Interviewer: The starting design is a 71-residue helical minibinder against the flagellar protein FliT from Bacillales.

Target: MDELISALDKVTVEMVSRIHEASYEDLEKFVDERGLIVDQIIPYIDNGLDKRQQAEINRIFTHDEVLRERMQQLRDEALLKIKQINQAKLQKKSYEYYTVTDSYFIDKKN

Starting binder: LRFYSFQFFFQYFWFEPSLVIGALASGEGAETVRAIHRRYRRGRRRLRRLLRREGATEEELAEVIEELEEE

Modelled complex:
Amino acid sequence: MDELISALDKVTVEMVSRIHEASYEDLEKFVDERGLIVDQIIPYIDNGLDKRQQAEINRIFTHDEVLRERMQQLRDEALLKIKQINQAKLQKKSYEYYTVTDSYFIDKKN
Amino acid sequence: LRFYSFQFFFQYFWFEPSLVIGALASGEGAETVRAIHRRYRRGRRRLRRLLRREGATEEELAEVIEELEEE
């Protein structure tokens, strides 16, 4: 367990140190690396975490605000680019498509 | 391909790094943490299946992401 928490800390701190320069690909790999570590942690959670382990996890989690902000920025950029591509492809229909999707969801509830 | 990677990227970050770690940091019970982890794994598997399927539409990918974000 302590080795897994240490690995999680290392990957997280490394990404945080370079978060403003990180590319989309860098963040995708980072998420994959954290995912593998978390998968390995899950079997041990029944034994519980001692107070030191809990404090380490909490400290690592405080970094997630910075990570979330960068991810949100890249997400907004990606959604804008998708919208631009759809406009170029079906200029008249792109806007109607988004409107129909919202109406479809409401109608399905009826 | 790059736009499909953006959708997959949103799924990974929204569920796995923040939700599971946040639940551990909050001292949530093991069952709650496992439930969050299972939801992430199901969402990841579903999204990967769609990304492998040629002809997946941007709307289909957006619907999967929206459903996973509802949690």

How does it sit?

Designer: All structures and binding effects here come from computation, with nothing measured in a laboratory. The binder's first helix lies along FliT's helices, setting phenylalanines against target residues including Tyr24 and Met71, and Ile21 against the target's Val38 and Phe61. Its second helix covers FliT's Asp39, Ile42, Ile45 and Asp46.

Interviewer: What happens with the binder substitution F3Y?

Designer: Phe3 rests against FliT's Lys81, Ile82 and Ile85. The calculation is indifferent, so the starting design stays. Tyrosine trades Ile85 for the target's Ala78, apparently an even exchange.

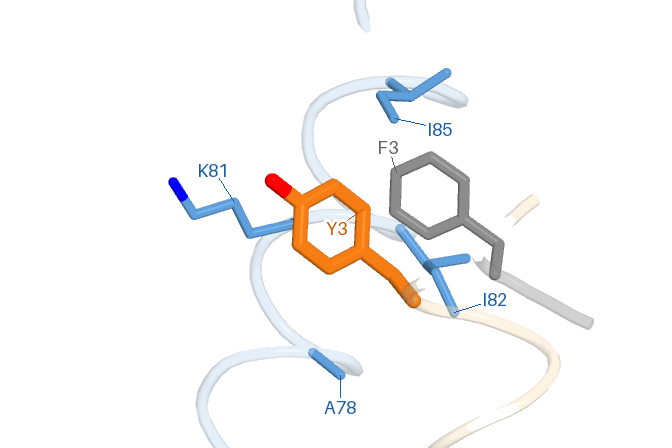
F3Y beside target Ala78, Lys81, Ile82 and Ile85, with the old side chain gray, the new one orange and target residues blue. In every panel, a dashed line is a polar contact in that particular model; the text follows the consensus of the predictions, so the two can differ.

Interviewer: And P17Q?

Designer: Pro17, in the first helix, only grazes FliT's Val31 and Arg34. This candidate is favored and becomes the current lead. Gln17 hydrogen-bonds to Val31's backbone and to Arg34, and lies against that arginine. Those bonds probably help, and removing proline may also steady the helix.

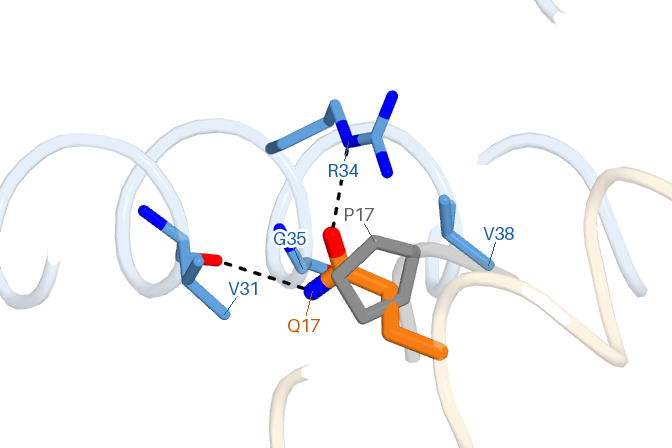
P17Q with target Val31 and Arg34.

Interviewer: What about Q17D with E63M?

Designer: Gln17 makes those two bonds, while Glu63, in the third helix, has no lasting target contact. The calculation disfavors the pair. Asp17 hardly reaches FliT, and Met63 stays off it. Aspartate is shorter and cannot donate a side-chain hydrogen bond, which may explain the loss.

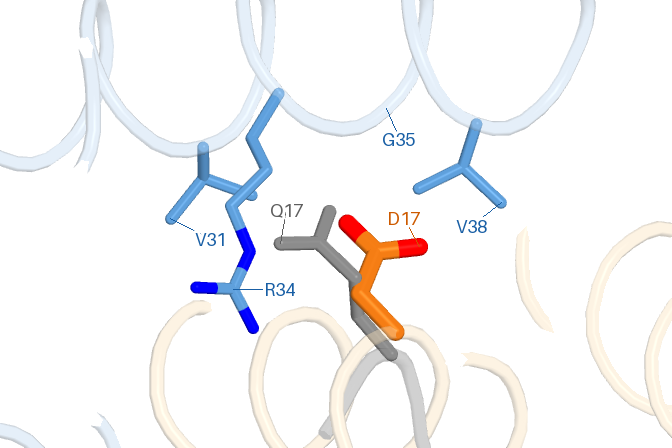
Q17D with target Val31, Arg34 and Gly35.

Interviewer: How does G22E fare?

Designer: Gly22 just brushes FliT's Phe61. The result is level, and the substitution is dropped. Glu22 leans on Phe61 while the binder's Ala25 leaves it, so one contact may simply replace another.

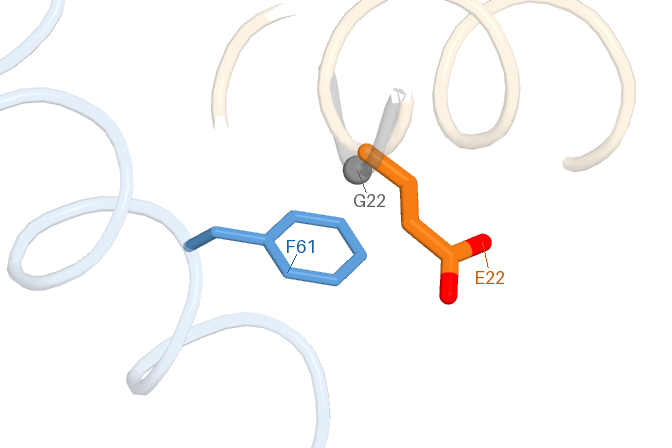
G22E beside target Phe61.

Interviewer: And W14F with R46I?

Designer: Trp14 sits among FliT's Arg34, Asp64, Leu67, Arg68 and Met71; the binder's Arg46 is outside the interface. The calculation has no preference, so the current lead stands. Phe14 keeps those partners and adds the target's Val31, while Ile46 finds none. The smaller ring seems sufficient.

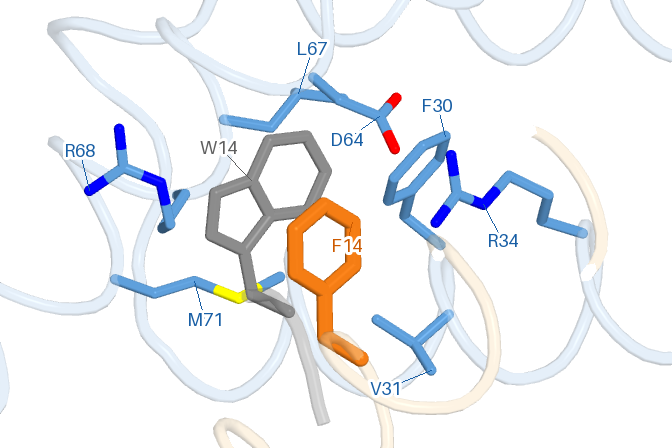
W14F among target Val31, Arg34, Leu67 and Met71.

Interviewer: What of R34Y, Y40R and E63W together?

Designer: The binder's Arg34 touches FliT's Ile45 and forms a salt bridge with its Asp46. Tyr40 skims the target's Gly35 and Asp39, and Glu63 has no partner. This candidate is strongly disfavored. Tyr34 meets FliT's Ile42 and hydrogen-bonds to Asp46, while Arg40 and Trp63 make no steady contact. Losing the charge pair is a plausible cause, though any of the three could contribute.

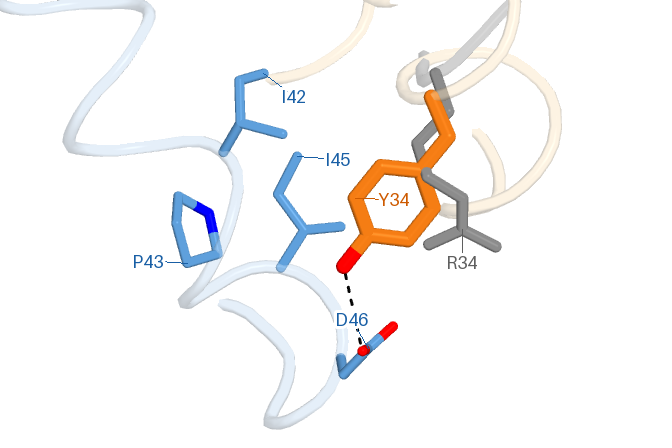
R34Y with target Ile42, Ile45 and Asp46.

Interviewer: And R2I?

Designer: In the current lead, Arg2 has no stable hold on FliT. The outcome is essentially unchanged, so arginine stays. Ile2 finds no partner either, suggesting this side chain adds little directly.

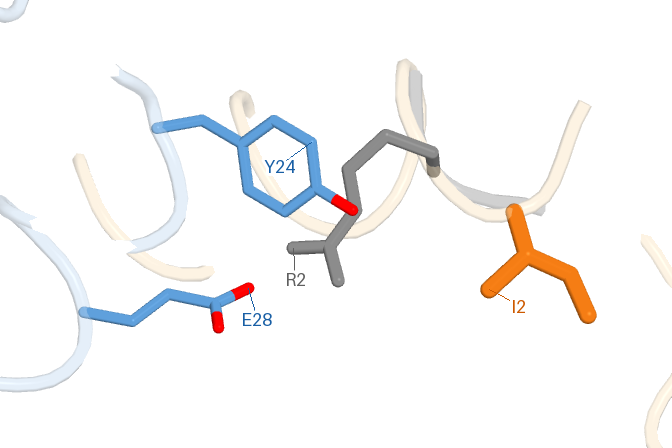
R2I with target Tyr24 and Glu28.

Interviewer: What does Y4W do?

Designer: Tyr4 lies on FliT's Ile82 and hydrogen-bonds to its Asn86. It is a tie, and tyrosine remains. Trp4 keeps the packing without the bond, so that bond looks dispensable.

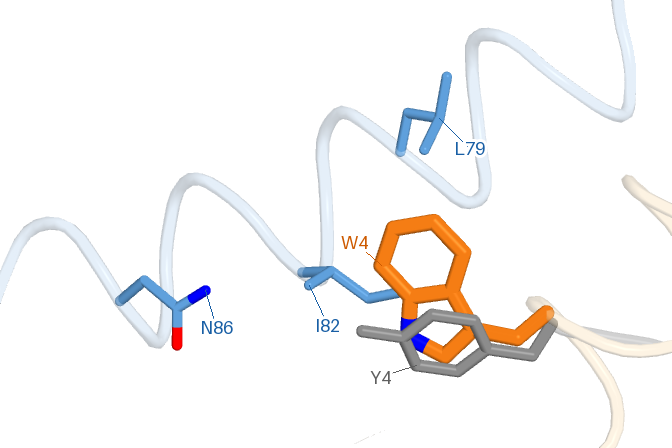
Y4W beside target Leu79, Ile82 and Asn86.

Interviewer: And F3R?

Designer: Phe3 now contacts FliT's Ala78 and Lys81. The candidate is neither favored nor disfavored, and is set aside. Arg3 lets go, but the binder's Tyr4 and Gln7 pick up the target's Ile85 and Tyr24, perhaps compensating.

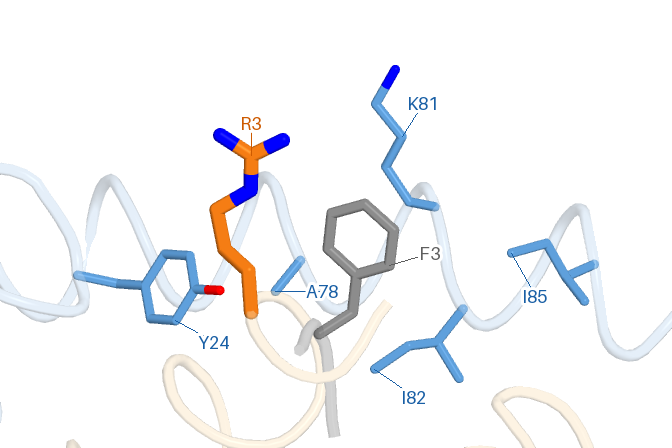
F3R with target Tyr24, Ala78 and Lys81.

Interviewer: How about Q17P, S18Y and R49Y?

Designer: Gln17 bonds to FliT's Val31 and Arg34, Ser18 bonds to its Asp64, and Arg49 is off the interface. The combination is disfavored. Pro17 makes only glancing contact, Tyr18 lies against the target's Phe61 and Asp64 without serine's bond, and Tyr49 stays clear. The missing hydrogen bonds probably outweigh the added packing.

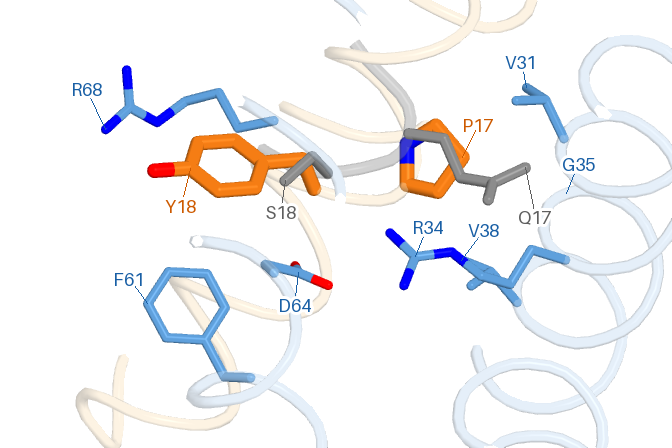
S18Y and Q17P with target Val31, Arg34, Phe61 and Asp64.

Interviewer: And Q17L with H37F?

Designer: Gln17 has its usual bonds, and His37, in the second helix, touches FliT's Ile42 and hydrogen-bonds to its Asp39. The calculation disfavors this candidate. Leu17 spreads over the target's Val31, Arg34, Gly35 and Val38, and Phe37 over Val38, Asp39 and Ile42. Neither side chain can hydrogen-bond, so packing alone seems inadequate at one or both sites.

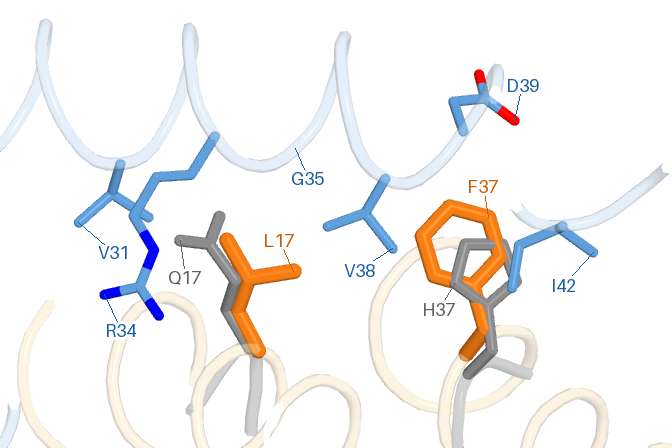
Q17L and H37F with target Val31, Arg34, Val38 and Asp39.

Interviewer: What happens with S18K and I21N?

Designer: Ser18 bonds to FliT's Asp64, and Ile21 nestles against its Arg34, Val38 and Phe61. The pair is heavily disfavored. No reliable bound arrangement emerges, so the new contacts are unknown. Lysine may be too long, or asparagine too polar for that largely hydrophobic patch.

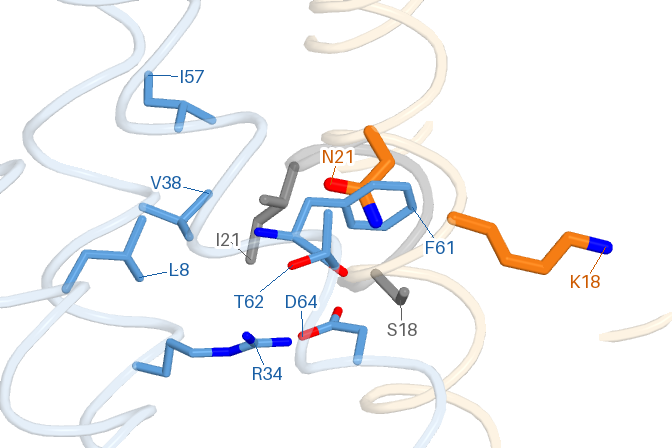
I21N and S18K laid onto the earlier design's pose, with target Arg34, Val38, Phe61 and Asp64.

Interviewer: And S18P with I21M?

Designer: The same serine bond and isoleucine packing are at stake. This too is strongly disfavored, and the binder's placement is uncertain. Proline could disrupt the helix, and methionine may fit less well than branched isoleucine, but their effects cannot be separated.

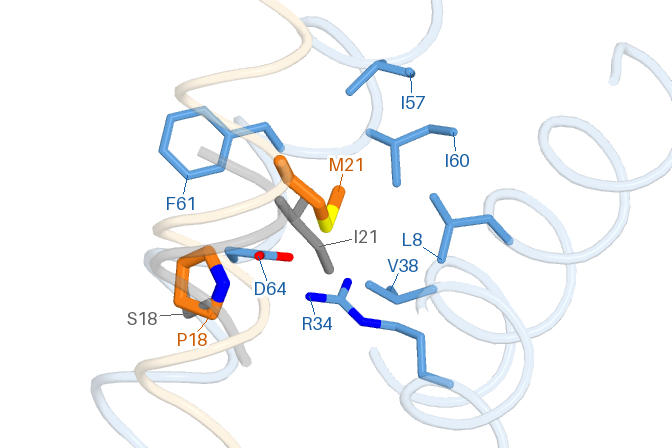
I21M and S18P with target Leu8, Val38, Phe61 and Asp64.

Interviewer: What about W14F with H37Y?

Designer: Trp14 occupies the site around FliT's Leu67 and Met71, and His37 bonds to its Asp39. The calculation strongly favors this candidate, making it the current lead. Phe14 adds the target's Phe30 and Val31, plus a backbone hydrogen bond with its Arg34. Tyr37 keeps an Asp39 bond while reaching FliT's Val38. Since W14F is neutral alongside R46I, the likely source is tyrosine's combination of packing and bonding, possibly in cooperation with Phe14.

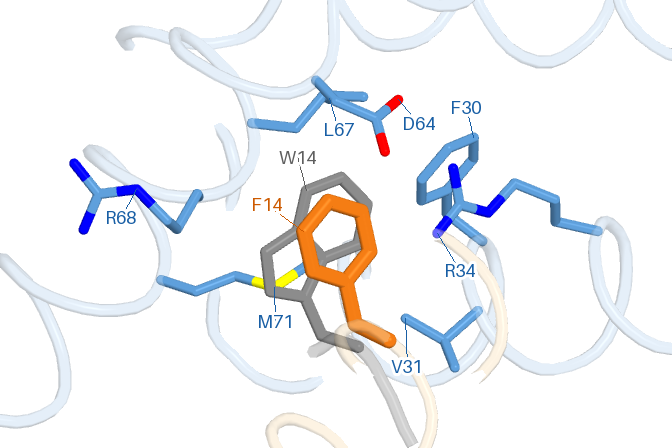
W14F among target Phe30, Val31, Arg34, Leu67 and Met71.

Interviewer: And F8R with L24M?

Designer: Phe8 lies against FliT's Arg75, and Leu24 against its Leu49 and Ile57. These substitutions are disfavored. Met24 adds the target's Ile41, but Arg8 brings a positive charge beside Arg75, and the binder's Phe14 loses FliT's Phe30 and Arg34. Repulsion and that loosening may both contribute.

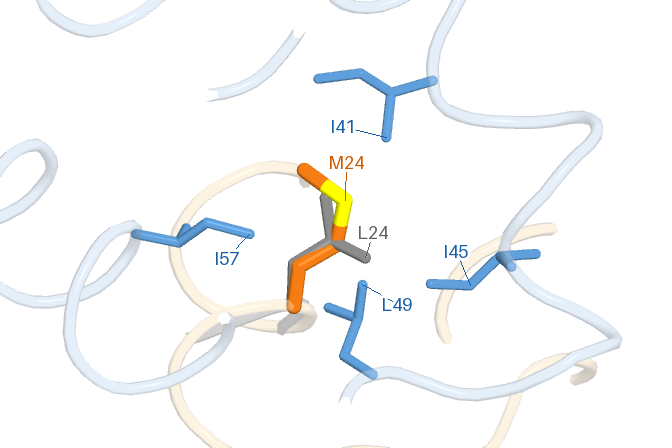
L24M with target Ile41, Leu49 and Ile57.

Interviewer: How do F3Y and F6Q fare?

Designer: Phe3 now touches FliT's Tyr24 and Ala78, while Phe6 barely reaches Tyr24. They are disfavored by a wide margin. Tyr3 keeps only Tyr24, and Gln6 hydrogen-bonds to it. The contacts hardly explain such a drop, though F3Y's neutrality in the starting design points toward F6Q.

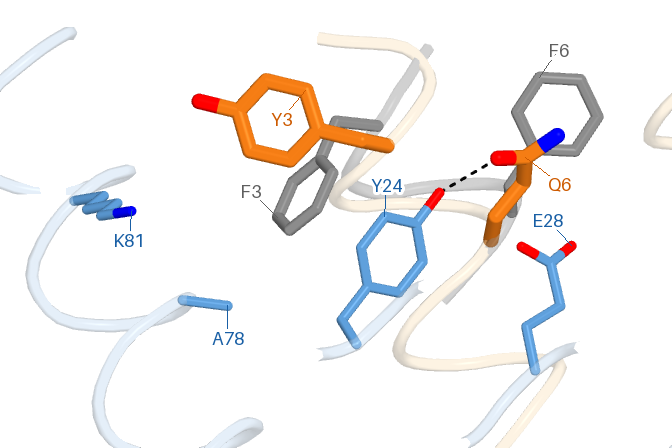
F3Y and F6Q with target Tyr24 and Ala78.

Interviewer: And R2Y, S26N and E71Q?

Designer: None of the three old residues steadily touches FliT. The calculation favors the trio, which becomes the current lead. Asn26 grazes the target's Gln54, Tyr2 and Gln71 stay clear, and the binder's Phe9 gains FliT's Glu28. These small shifts leave the gain largely unexplained.

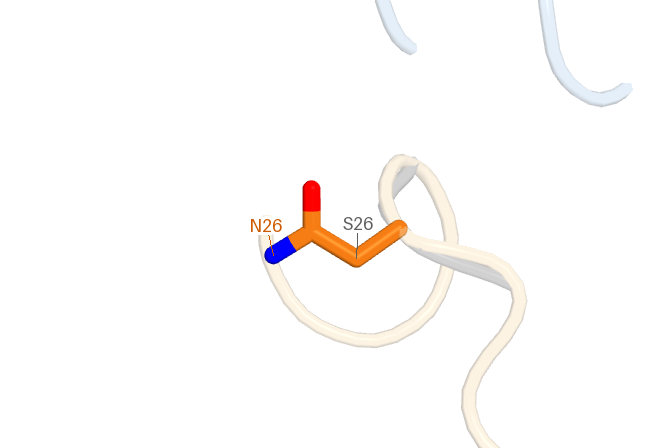
S26N, with no target residue near enough to draw.

Interviewer: What about F6Q, F13Y and A30P?

Designer: Phe6 now lacks a steady partner, Phe13 brushes FliT's Val31, and Ala30 sits on its Ile45. This candidate is strongly disfavored. Gln6 skims the target's Tyr24, Tyr13 bonds to its Asp32, and Pro30 keeps Ile45. However, the binder's Tyr4 loses FliT's Leu79, and Phe8 loses FliT's Tyr24 and Leu74, suggesting that the start of the first helix shifts.

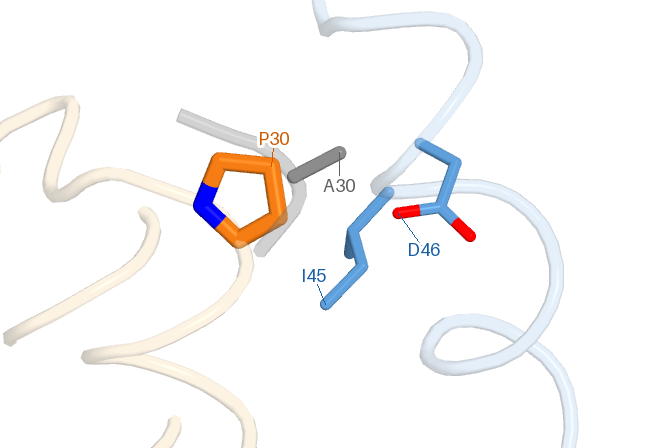
A30P beside target Ile45 and Asp46.

Interviewer: And F6Q with L47H?

Designer: Neither Phe6 nor Leu47 holds onto FliT. The calculation sharply disfavors the pair. The replacements make no steady contact either, yet the binder's Tyr4 and Phe8 suffer the same losses. Phe6 may support the binder's fold or position its neighbours, although F6Q never appears alone.

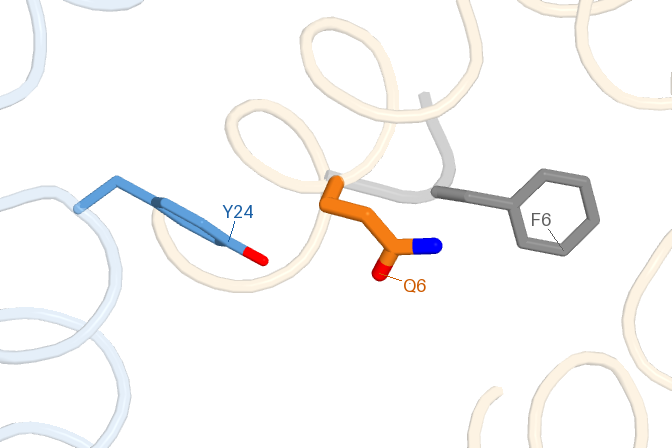
F6Q with target Tyr24.

Interviewer: Which design comes out best overall?

Designer: The one carrying R2Y, W14F, P17Q, S26N, H37Y and E71Q. It is strongly favored over the start, and its interface is predicted with confidence.

Final binder: LYFYSFQFFFQYFFFEQSLVIGALANGEGAETVRAIYRRYRRGRRRLRRLLRREGATEEELAEVIEELEEQ

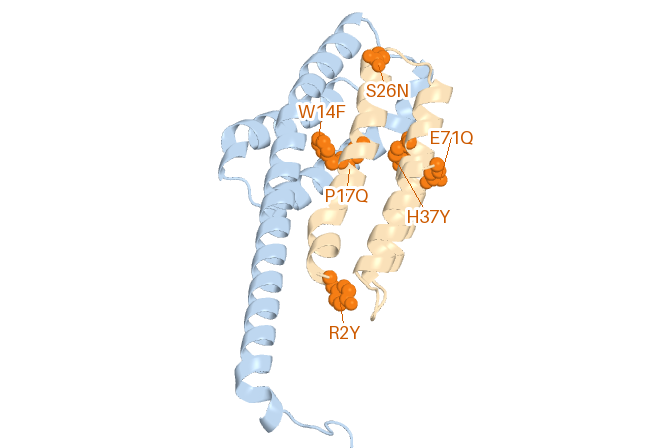
The whole final complex, with FliT pale blue, the binder pale orange and side chains that differ from the start as orange spheres.

Interviewer: What does this target want from a binder?

Designer: The predictions favor a long helix with a hydrophobic face and well-placed polar groups. Aromatic rings at binder positions 4, 8, 10 and 14 cover FliT's surface around Ile82, Arg75, Tyr24 and Met71. Further along, the binder's aliphatic Val20, Ile21 and Leu24 meet the target's Val38, Phe61 and Ile57. Between these patches, glutamine at 17 and serine at 18 supply hydrogen bonds to FliT's Val31 backbone, Arg34 and Asp64.

On the second helix, they favor partners for FliT's acidic residues: tyrosine at 37 to pack and bond at Asp39, and arginines at 34 and 44 to pair with Asp46 and Asp39.

Binder positions 2 and 3 look tolerant. The calculation disfavors candidates that remove Gln17's bonds, replace Ser18 and Ile21 together, give up the salt bridge to FliT's Asp46, put positive charge beside its Arg75, or turn the binder's Phe6 into glutamine. Those warnings come mostly from combined substitutions, so each residue's share remains an inference.